# Reshaping an antibody against MepB

A lysine near the tail of the bacterial protein MepB stands out at this site: it offers a positive charge and a long carbon chain on a strand edge, beside a helix with greasy and polar faces. The binder is an antibody Fv, with a heavy and a light chain. Every structure and outcome here is computed, and a laboratory test could disagree.

Target, MepB: MKSQEILKNIFTNINIVKVENQNVDYEGMIFEDNKTVRYHSRLAKKTPKKGGYFVAFYERENNKNKPFNELISMDFLIILVDDESKKGIFIIPKTECIKRGIISSSTSKGKMAMRFYSNWCKNLNSTALKTQKWQSLYFKNL

Starting antibody: VH: EVQLVESGGGLVKPGGSLKLSCAASGFTFSNYFMSWVRQSPEKRLEWVATINDNGSFTYYPDSVKGRFTISRDNAKNTLYLQMSSLRSDDTAIYYCTRIAFIGTPFEYWGQGTILTVSS VL: DIVVTQSPKFMSTSAGDRVSITCKARQDVGKMMNWYQQKPGQSPKLLIYRAKSRHTGVPDRFTGSGSGTDFTLTISSVQSEDVADYFCQQDESFPKTFGAGTKLELK

The two are predicted to dock like this:
């Protein structure tokens, strides 16, 4: 998987817990770097007509897609970007995912997919710029 | 071994300005986020600035926002903190720290440099 | 800002004793609590991150526990080199905030 090659250059140790088949196009994976910090990762996709990168991170339950729930065993959500010569990683704490409504909670429905905007994404509309601003806090160039 | 060496501290009058430097070695500086954390004479620790790996993003608490500017020169492996409009409550030891990314701890600290703001 | 309240402020103990230091965050911070050790005349050093994970080189006698709002640092058998100030710090949200510290001394 492309994700494993990228991640091995970032994390000293990777213990793969599970490869998530429900989102294979996004290389869904659960791993740990020291047995106490758990990551859920996705490889984002570039889409032809919109800025930024698209990713799905839903679970499948009883033939229905559902967003991640706040009880999920996850410390960080990782979104990898590999766009030709430009590579980067978003590393977002679970608590920020809850705050931003990515993960469902008592105050949010959660999301099953969204766009991520690296710092090299340009000509974004006002909604995308607001999203890029908070996401930039968690973005690391590779 | 990771080394962070701060310099540029000193005595400054209220309203004055000062620029701190932090020389980094023993790691690929351009791969890491960097922060400044200060410690008051009462031993209270306060985060005061964070900068991402290429310098395109900076973040500050309200206590210093608009007065302090964090910057970096990746070619020189050096982190900076430009401070202006200094007040007596800015008196502290200023530590340069390294973080892997947002949500990870201040994993390595320098020895600190002392800023004293006094008339 | 997420206020973090640390107790006790001072602790005097004997070598070999088991001691515990607590931190309470005013809001739920999940596992996002770090612990630092500052020996006399030194800068802080990372001890425990994400509530329970030991930083490289930290002895097994240091154990972190807790989640949500209540966190504990335990030293199972205090050594003379453990004389230090200990600080917790929440890492859930900006501004990153620290506890006021606990000074550990030997009798």
């Amino acid at each position: 998987m492309k994700s494993q090659e990228i991640l091995k250059n970032i994390f000293t140790n990777i213990n793969i817990v599970k490869v998530e088949n429900q989102n294979v196009d996004y290389e869904g994976m659960i791993f740990e770097d020291n047995k106490t910090v758990r990551y859920h990762s996705r490889l984002a996709k570039k889409t032809p007509k919109k800025g930024g990168y698209f990713v799905a991170f839903y679970e499948r339950e009883n033939n229905k897609n559902k967003p991640f729930n706040e009880l999920i065993s996850m410390d960080f959500l990782i979104i990898l970007v590999d766009d030709e010569s430009k590579k980067g990683i978003f590393i977002i704490p679970k608590t920020e995912c809850i705050k931003r409504g990515i993960i469902s909670s008592s105050t949010s429905k959660g999301k099953m997919a969204m766009r991520f905007y690296s710092n090299w994404c340009k000509n974004l509309n006002s909604t995308a710029l607001k999203t890029q601003k908070w996401q930039s806090l968690y973005f690391k160039n590779l | 071994e990771v080394q962070l060496v701060e310099s540029g501290g000193g005595l400054v009058k209220p309203g004055g300005s000062l620029k701190l430097s932090c020389a980094a070695s023993g790691f690929t500086f351009s791969n890491y986020f960097m922060s400044w954390v200060r410690q008051s004479p009462e031993k209270r620790l306060e985060w005061v600035a964070t900068i991402n790996d290429n310098g395109s993003f900076t973040y500050y608490p309200d206590s210093v926002k608009g007065r302090f500017t964090i910057s970096r020169d990746n070619a020189k492996n050096t982190l900076y903190l430009q401070m202006s409009s200094l007040r007596s409550d800015d008196t502290a030891i200023y530590y340069c720290t390294r973080i892997a990314f947002i949500g990870t701890p201040f994993e390595y600290w320098g020895q600190g440099t002392i800023l004293t703001v006094s008339s | 800002d997420i206020v973090v309240t640390q107790s006790p402020k001072f602790m005097s103990t004997s070598a070999g004793d088991r001691v515990s230091i607590t931190c309470k965050a005013r809001q739920d911070v999940g596992k996002m609590m770090n612990w630092y050790q500052q020996k006399p005349g030194q800068s802080p050093k990372l001890l425990i991150y994400r509530a329970k994970s030991r930083h490289t080189g930290v002895p097994d006698r240091f154990t972190g526990s807790g989640s949500g709002t209540d966190f504990t640092l335990t030293i199972s058998s205090v050594q003379s080199e453990d004389v230090a100030d200990y600080f917790c710090q929440q890492d859930e949200s900006f501004p990153k905030t620290f506890g006021a510290g606990t000074k550990l001394e030997l009798k």

Numbers run sequentially along each chain shown. Residues marked heavy or light belong to the antibody; the rest are MepB's.

The lysine is Lys140. In the starting model, heavy Phe33 lies against it, and the backbones of heavy Asn31 and heavy Ala100 hydrogen-bond to it. Heavy Phe57 covers Ser136 and Leu137 on the helix, while light Lys31 and light Arg50 form salt bridges with Asp75. Each trial alters the best design so far, called the baseline.

## Trial 1: heavy T104H

Heavy Thr104 sits in the third heavy CDR loop and has no lasting contact with MepB. The change to histidine gives a larger, aromatic side chain that can also hydrogen-bond.

The variant is far superior by the score, so His104 joins the baseline. Its side chain hydrogen-bonds to the backbone of Leu137 and rests against Leu137 and Tyr138. The antibody also shifts, bringing heavy Phe33 onto Leu137. A likely reason is that histidine fills space that threonine leaves empty.

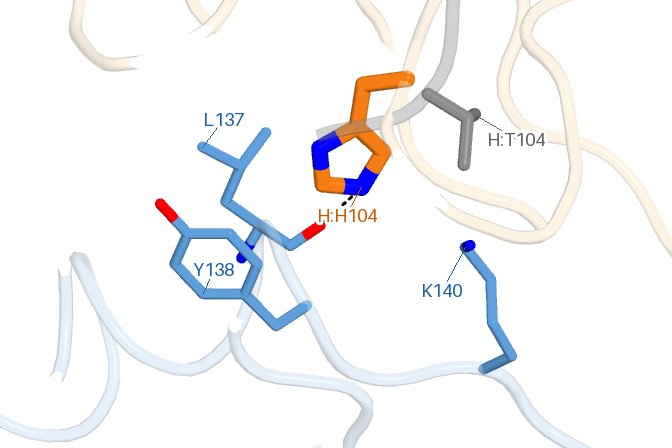
Heavy T104H, with the old antibody laid onto the new pose, near MepB's Leu137, Tyr138 and Lys140; the old side chain is gray, the new one orange and the target's residues blue. Here and below, any dashes link polar atoms that lie close in one sampled model; only those that persist from model to model count as bonds in the text.

## Trial 2: light M32L and light E92T

Light Met32, in the first light CDR, lies against Pro93. Light Glu92, in the third, touches and hydrogen-bonds to Thr95, but its negative charge is close to that of Glu96.

This pair is favored by the calculation, and both changes are carried forward. Leu32 still covers Pro93, and Thr92 keeps the hydrogen bond to Thr95. Removing two like charges from close quarters may help, though the trial cannot divide the credit between the changes.

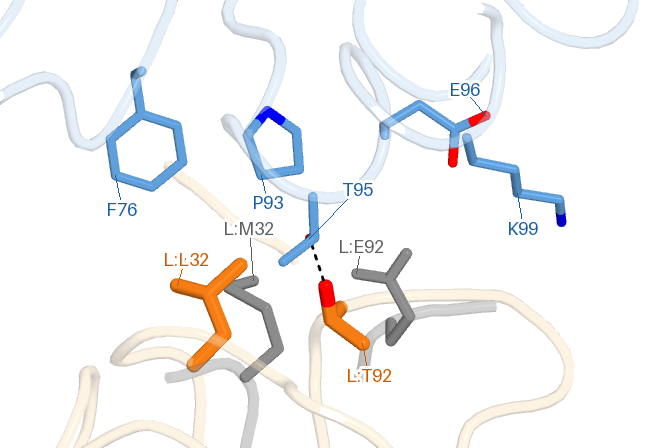
Light M32L and light E92T, shown with MepB's Phe76, Pro93, Thr95, Glu96 and Lys99.

## Trial 3: heavy Y59V and heavy G103S

Heavy Tyr59, in the second heavy CDR, lies against Lys133 and Leu137, and its side chain hydrogen-bonds to the backbone of both. Heavy Gly103 only grazes Phe76.

The predicted effect is negative, so the baseline stands. Val59 retains contact with Leu137 alone, while Ser103 settles against Phe76. Valine's side chain cannot hydrogen-bond, which probably matters here, but the serine's share is unknown.

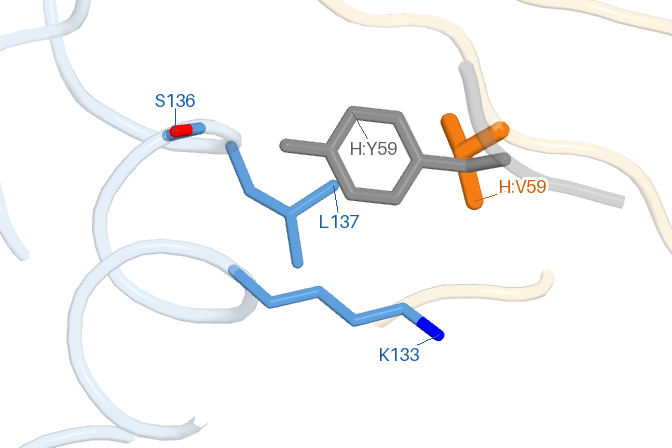
Heavy Y59V, shown with MepB's Lys133, Ser136 and Leu137.

## Trial 4: heavy S56N and heavy A100S

Heavy Ser56 makes slight contact with Asn119, a loop residue. Heavy Ala100 is just within reach of Lys140.

By the model, the variant is about as likely to bind as before, and the baseline is kept. Asn56 still only brushes Asn119, and Ser100 has no lasting contact. Both positions sit lightly on the target, which may be why small polar side chains make little difference.

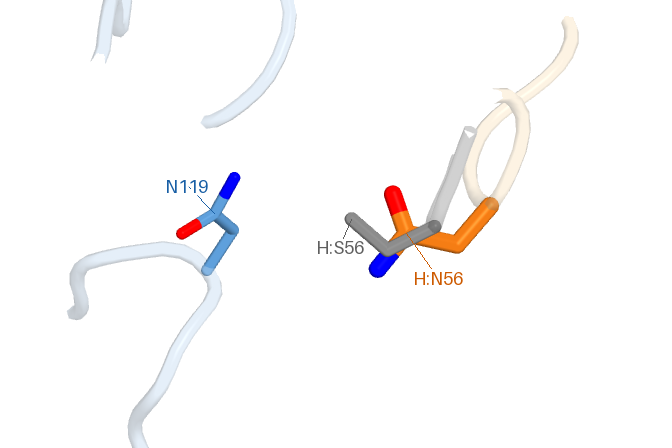
Heavy S56N, shown with MepB's Asn119.

## Trial 5: heavy F57N and heavy T58S

In the baseline, heavy Phe57 spreads over Asn119, Gln132, Lys133 and Ser136. Next to it, the backbone of heavy Thr58 hydrogen-bonds to Lys133.

Together the changes are predicted to impair binding severely, and neither is kept. Asn57 touches and hydrogen-bonds to Ser136 but loses the other three residues. Ser58 keeps its backbone bond. The lost coverage at 57 is the likelier cause, although the pair was not split.

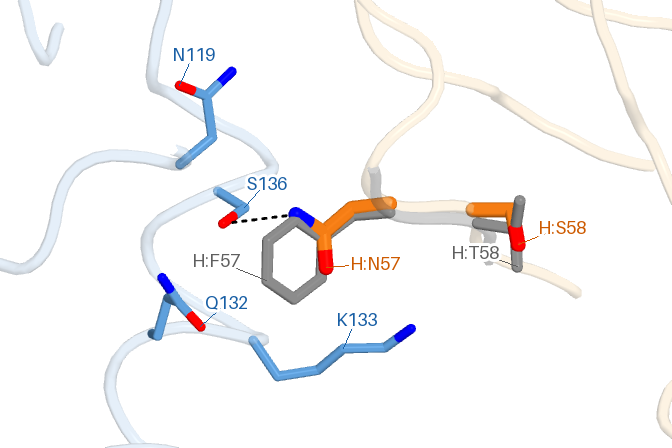
Heavy F57N and heavy T58S, shown with MepB's Asn119, Gln132, Lys133 and Ser136.

## Trial 6: heavy Y59G and light T92V

Heavy Tyr59 has the contacts with Lys133 and Leu137 described above. Light Thr92 hydrogen-bonds to Thr95 at the start of a helix.

The variant is far inferior by the score, leaving the baseline as it was. Gly59 has no side chain and no lasting contact. Val92 touches Thr95 but cannot hydrogen-bond through its side chain. Both losses could contribute, and this trial does not weigh them.

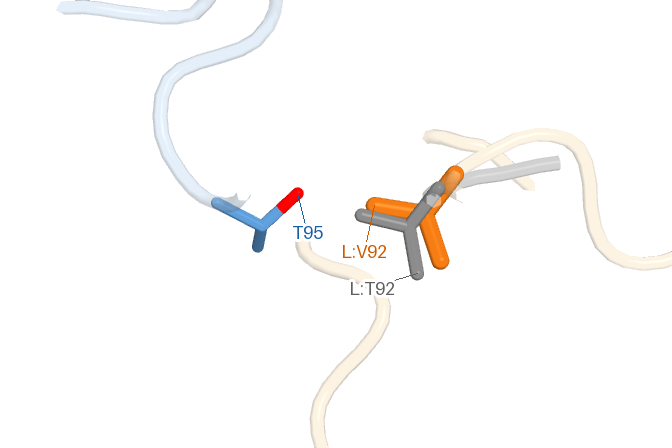
Light T92V, shown with MepB's Thr95.

## Trial 7: heavy D53N and heavy F57L

Heavy Asp53 hydrogen-bonds to Asn119 and to both the side chain and backbone of Asn141. Heavy Phe57 covers its patch on and beside the helix.

The calculation strongly disfavors this pair, and the baseline remains. The antibody adopts a different pose: Asn53 is left with faint contacts around Asn9 to Thr12, and Leu57 lies against Lys140 and Leu142. Because the whole arrangement moves, the contacts cannot assign blame to either change.

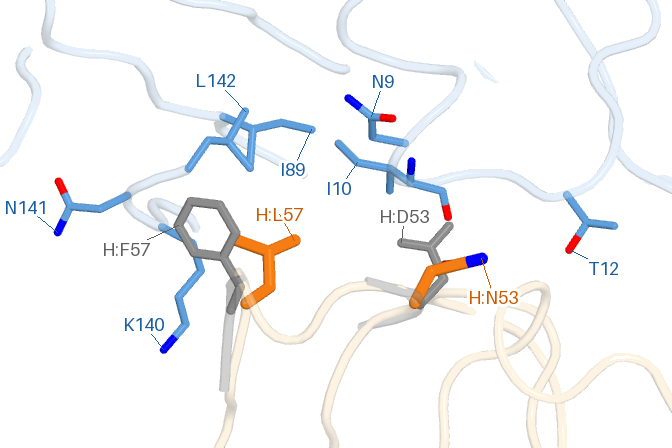
Heavy D53N and heavy F57L, with the old antibody laid onto the new pose, near MepB's Asn9, Ile10, Thr12, Ile89, Lys140, Asn141 and Leu142.

## Trial 8: heavy Y59K and light F94Q

The first change replaces heavy Tyr59 with a charged chain, again at Lys133 and Leu137. The second replaces light Phe94, in the third light CDR, which rests against Leu137.

By the model, this variant is much less likely to bind, so neither change is adopted. Lys59 has no lasting contact, whereas Gln94 still reaches Leu137. The lost tyrosine contacts, and a positive charge placed near Lys133, offer a plausible reason; the effect of glutamine remains unclear.

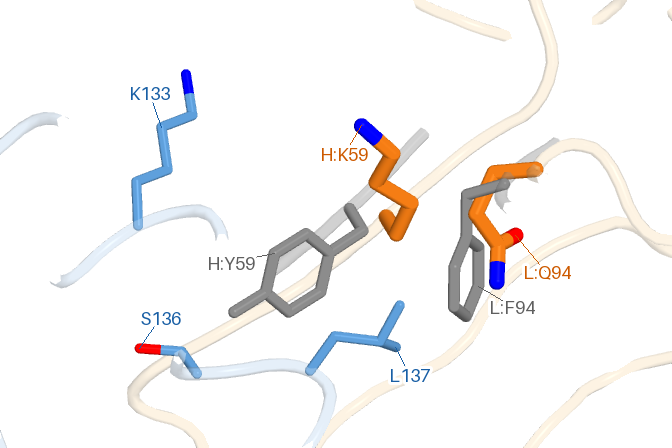
Heavy Y59K and light F94Q, shown with MepB's Lys133, Ser136 and Leu137.

## Trial 9: heavy N54D

Heavy Asn54, beside Asp53 in the second heavy CDR, hydrogen-bonds to Asn119. Aspartate is similar in size but negatively charged.

The predicted effect is close to neutral, and the baseline is unchanged. Asp54 hydrogen-bonds to Asn119 and Asn141, while heavy Asp53 gives up its own bond to Asn119. One gain may simply offset the other.

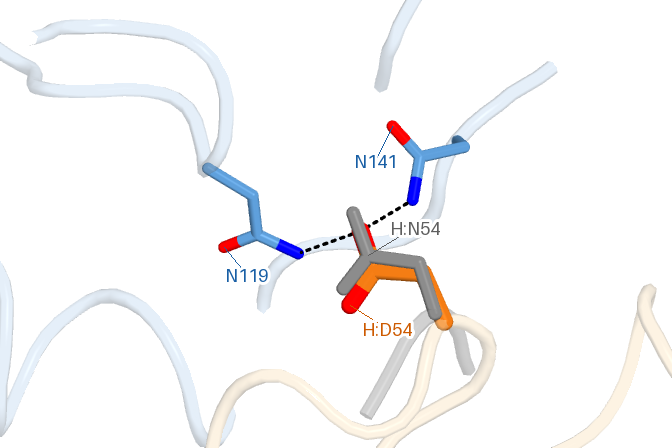
Heavy N54D, shown with MepB's Asn119 and Asn141.

## Trial 10: heavy F57Y and light F94L

Tyrosine keeps the ring of heavy Phe57 and adds a hydroxyl. Leucine at light 94 keeps a greasy side chain but loses the ring that lies on Leu137.

The pair is predicted to impair binding by a wide margin, and the baseline holds. Tyr57 now meets Ser136 and Leu137, without Asn119, Gln132 or Lys133. Leu94 stays on Leu137. The antibody shifts as well, so the lost coverage around 57 is a possible reason rather than a proven one.

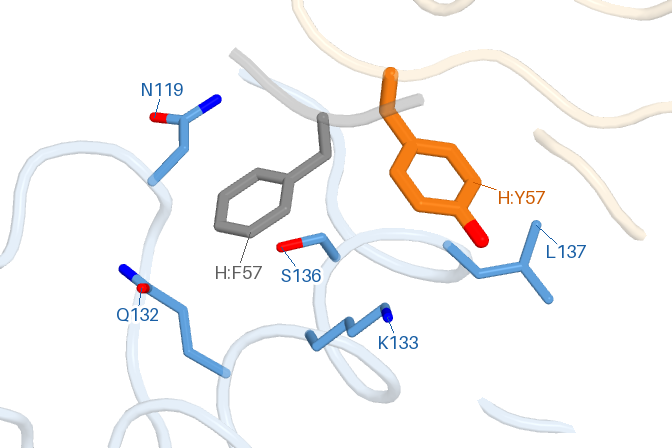
Heavy F57Y, shown with MepB's Asn119, Gln132, Lys133, Ser136 and Leu137.

## Trial 11: light L32A and light T92V

Light Leu32 covers Pro93, and light Thr92 holds its hydrogen bond to Thr95. Both replacements are nonpolar, and alanine is much the smaller of the two.

Far inferior by the score, the variant is set aside. Ala32 is too short to keep a lasting contact, and Val92 touches Thr95 without the hydrogen bond. Losing both footholds may loosen the light chain's grip, since the pose also shifts.

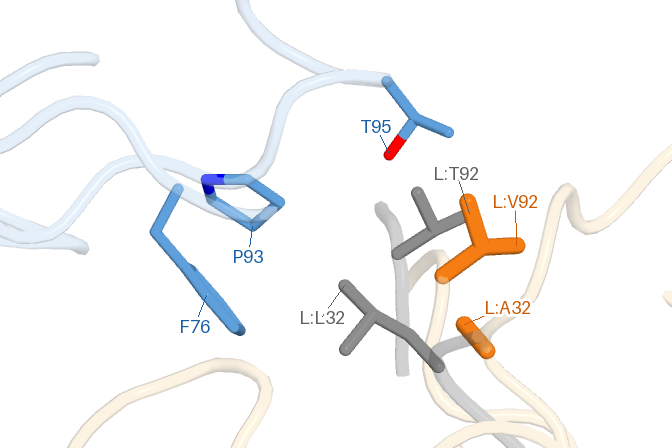
Light L32A and light T92V, shown with MepB's Phe76, Pro93 and Thr95.

## Trial 12: heavy I102R and heavy G103R

Heavy Ile102, in the third heavy CDR, nestles among Phe11, Phe76 and Ile91. Its neighbor, heavy Gly103, has only a light touch on Phe76. The two changes add two long, positively charged side chains.

The calculation disfavors them heavily, and the baseline stays. The model cannot place this variant reliably, so its contacts are not worth reading. Putting charge into a greasy pocket is a likely problem, though the arginines were not tested apart.

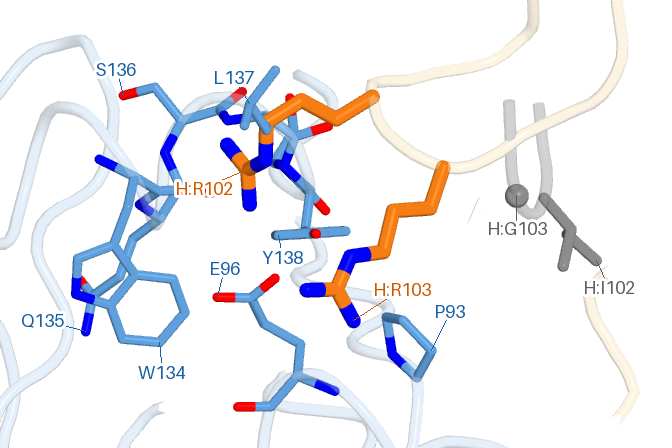
Heavy I102R and heavy G103R, with the variant laid onto the earlier design's pose, near MepB's Pro93, Glu96 and the stretch from Trp134 to Phe139.

## Trial 13: heavy S56I

Heavy Ser56 returns, still with its slight contact to Asn119. Isoleucine is bulkier and cannot hydrogen-bond through its side chain.

This change is less likely to bind, by the model, and is not kept. Ile56 touches Asn119 as faintly as serine did, but nearby heavy Asn54 loses its hydrogen bond to that residue. A greasy side chain may suit these polar surroundings poorly.

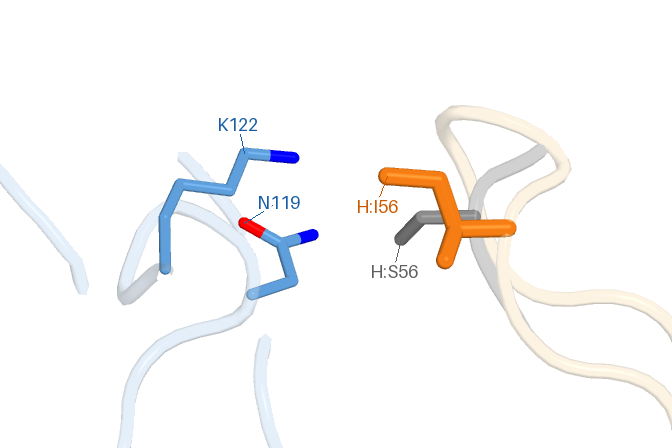
Heavy S56I, shown with MepB's Asn119 and Lys122.

## Trial 14: heavy F33A and light G30F

Heavy Phe33, in the first heavy CDR, lies across Leu137, Phe139 and Lys140. Light Gly30 makes only passing contact with Thr95. One change removes a ring; the other adds one.

The predicted effect is strongly negative, so the baseline is retained. Ala33 loses all lasting contact, while Phe30 gains Thr95 and Ile98. The new light-chain contacts evidently do not make up for the variant's losses, of which the missing ring at 33 is the clearest.

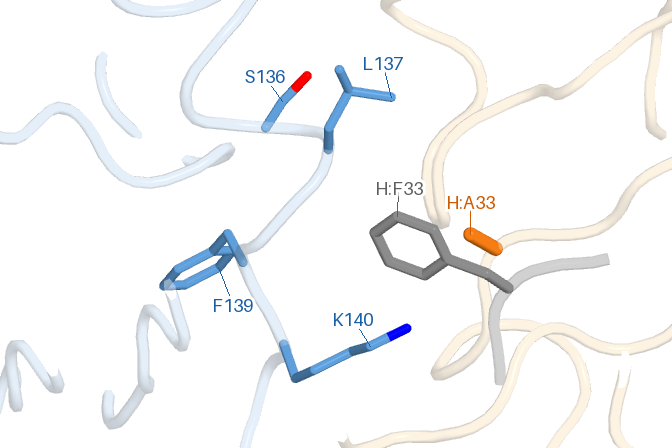
Heavy F33A, shown with MepB's Ser136, Leu137, Phe139 and Lys140.

## Trial 15: heavy Y59K

Here lysine replaces heavy Tyr59 alone, so its effect at Lys133 and Leu137 can be read without a partner.

The change by itself is predicted to impair binding greatly, and tyrosine stays in the baseline. Lys59 rests on Leu137 but loses the hydrogen bonds and the contact with Lys133. Repulsion between the two lysines probably adds to that loss.

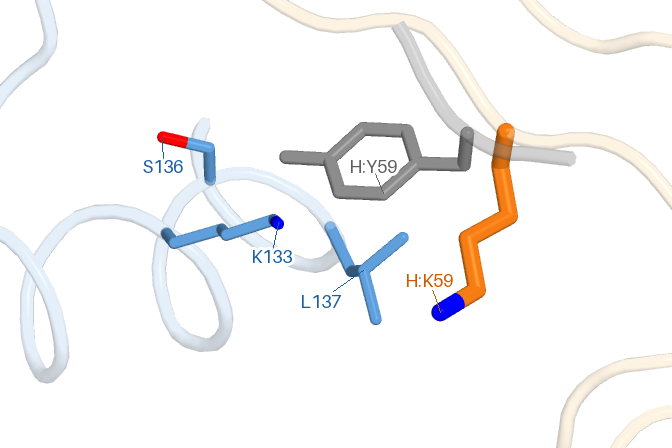
Heavy Y59K on its own, shown with MepB's Lys133, Ser136 and Leu137.

## Trial 16: heavy N31K and heavy A100G

Heavy Asn31, in the first heavy CDR, has no lasting contact in the baseline. Heavy Ala100 lies at the fringe of Lys140.

The pair is predicted to improve binding, and both changes enter the baseline. Lys31 makes faint contact with Asn141 and Leu142, and Gly100 remains at the edge of Lys140. Such small differences do not explain the gain, nor show which change provides it.

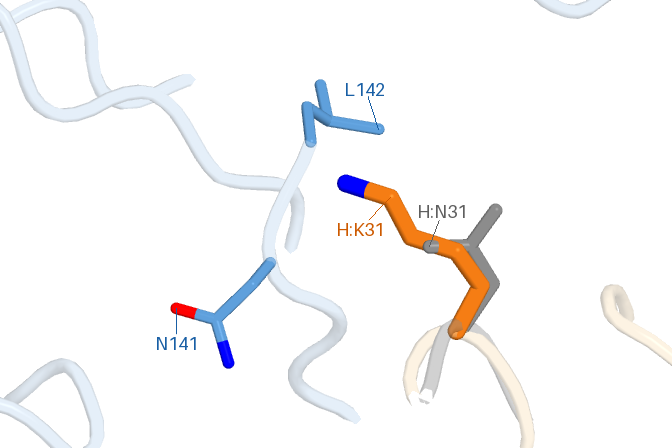
Heavy N31K, shown with MepB's Asn141 and Leu142.

## The best design

The best design overall carries heavy N31K, A100G and T104H with light M32L and E92T. By the score it is far superior to the starting antibody.

Final antibody: VH: EVQLVESGGGLVKPGGSLKLSCAASGFTFSKYFMSWVRQSPEKRLEWVATINDNGSFTYYPDSVKGRFTISRDNAKNTLYLQMSSLRSDDTAIYYCTRIGFIGHPFEYWGQGTILTVSS VL: DIVVTQSPKFMSTSAGDRVSITCKARQDVGKLMNWYQQKPGQSPKLLIYRAKSRHTGVPDRFTGSGSGTDFTLTISSVQSEDVADYFCQQDTSFPKTFGAGTKLELK

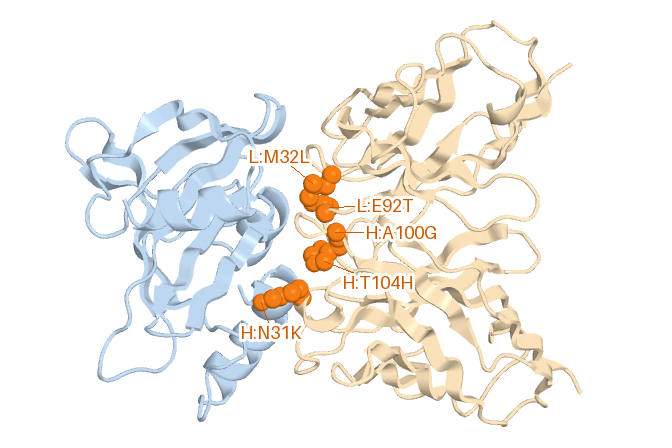
The whole final complex, with MepB in pale blue, the antibody in pale orange and the side chains that differ from the start as orange spheres.

## What this target wants from a binder

The predictions favor a heavy chain that covers the helix from Gln132 to Tyr138 and the neighboring strand. Tyrosine at heavy 59 has the firmest support: valine, glycine and lysine all do worse, and lysine does so even alone. The site seems to want a ring there that also hydrogen-bonds. Histidine at heavy 104 is likewise supported by a trial of its own.

Phenylalanine is favored at heavy 57, where asparagine, leucine and even tyrosine fare far worse, always with a partner change. Phenylalanine at heavy 33 and a greasy side chain at heavy 102 also look valuable, with the same caution. Heavy Asp53 suits the asparagines at 119 and 141, but its one replacement came with another change.

On the light chain, the predictions favor leucine at 32 against Pro93 and threonine at 92 for Thr95, though neither is isolated. Light Lys31 pairs with Asp75 and was never varied. Light Phe94 remains an open question.

Avoid adding positive charge beside Lys133 or in the greasy pocket around Phe76, and avoid trimming side chains that cover the target. Heavy 54 tolerates aspartate, and heavy 56 appears to prefer a small polar residue to isoleucine.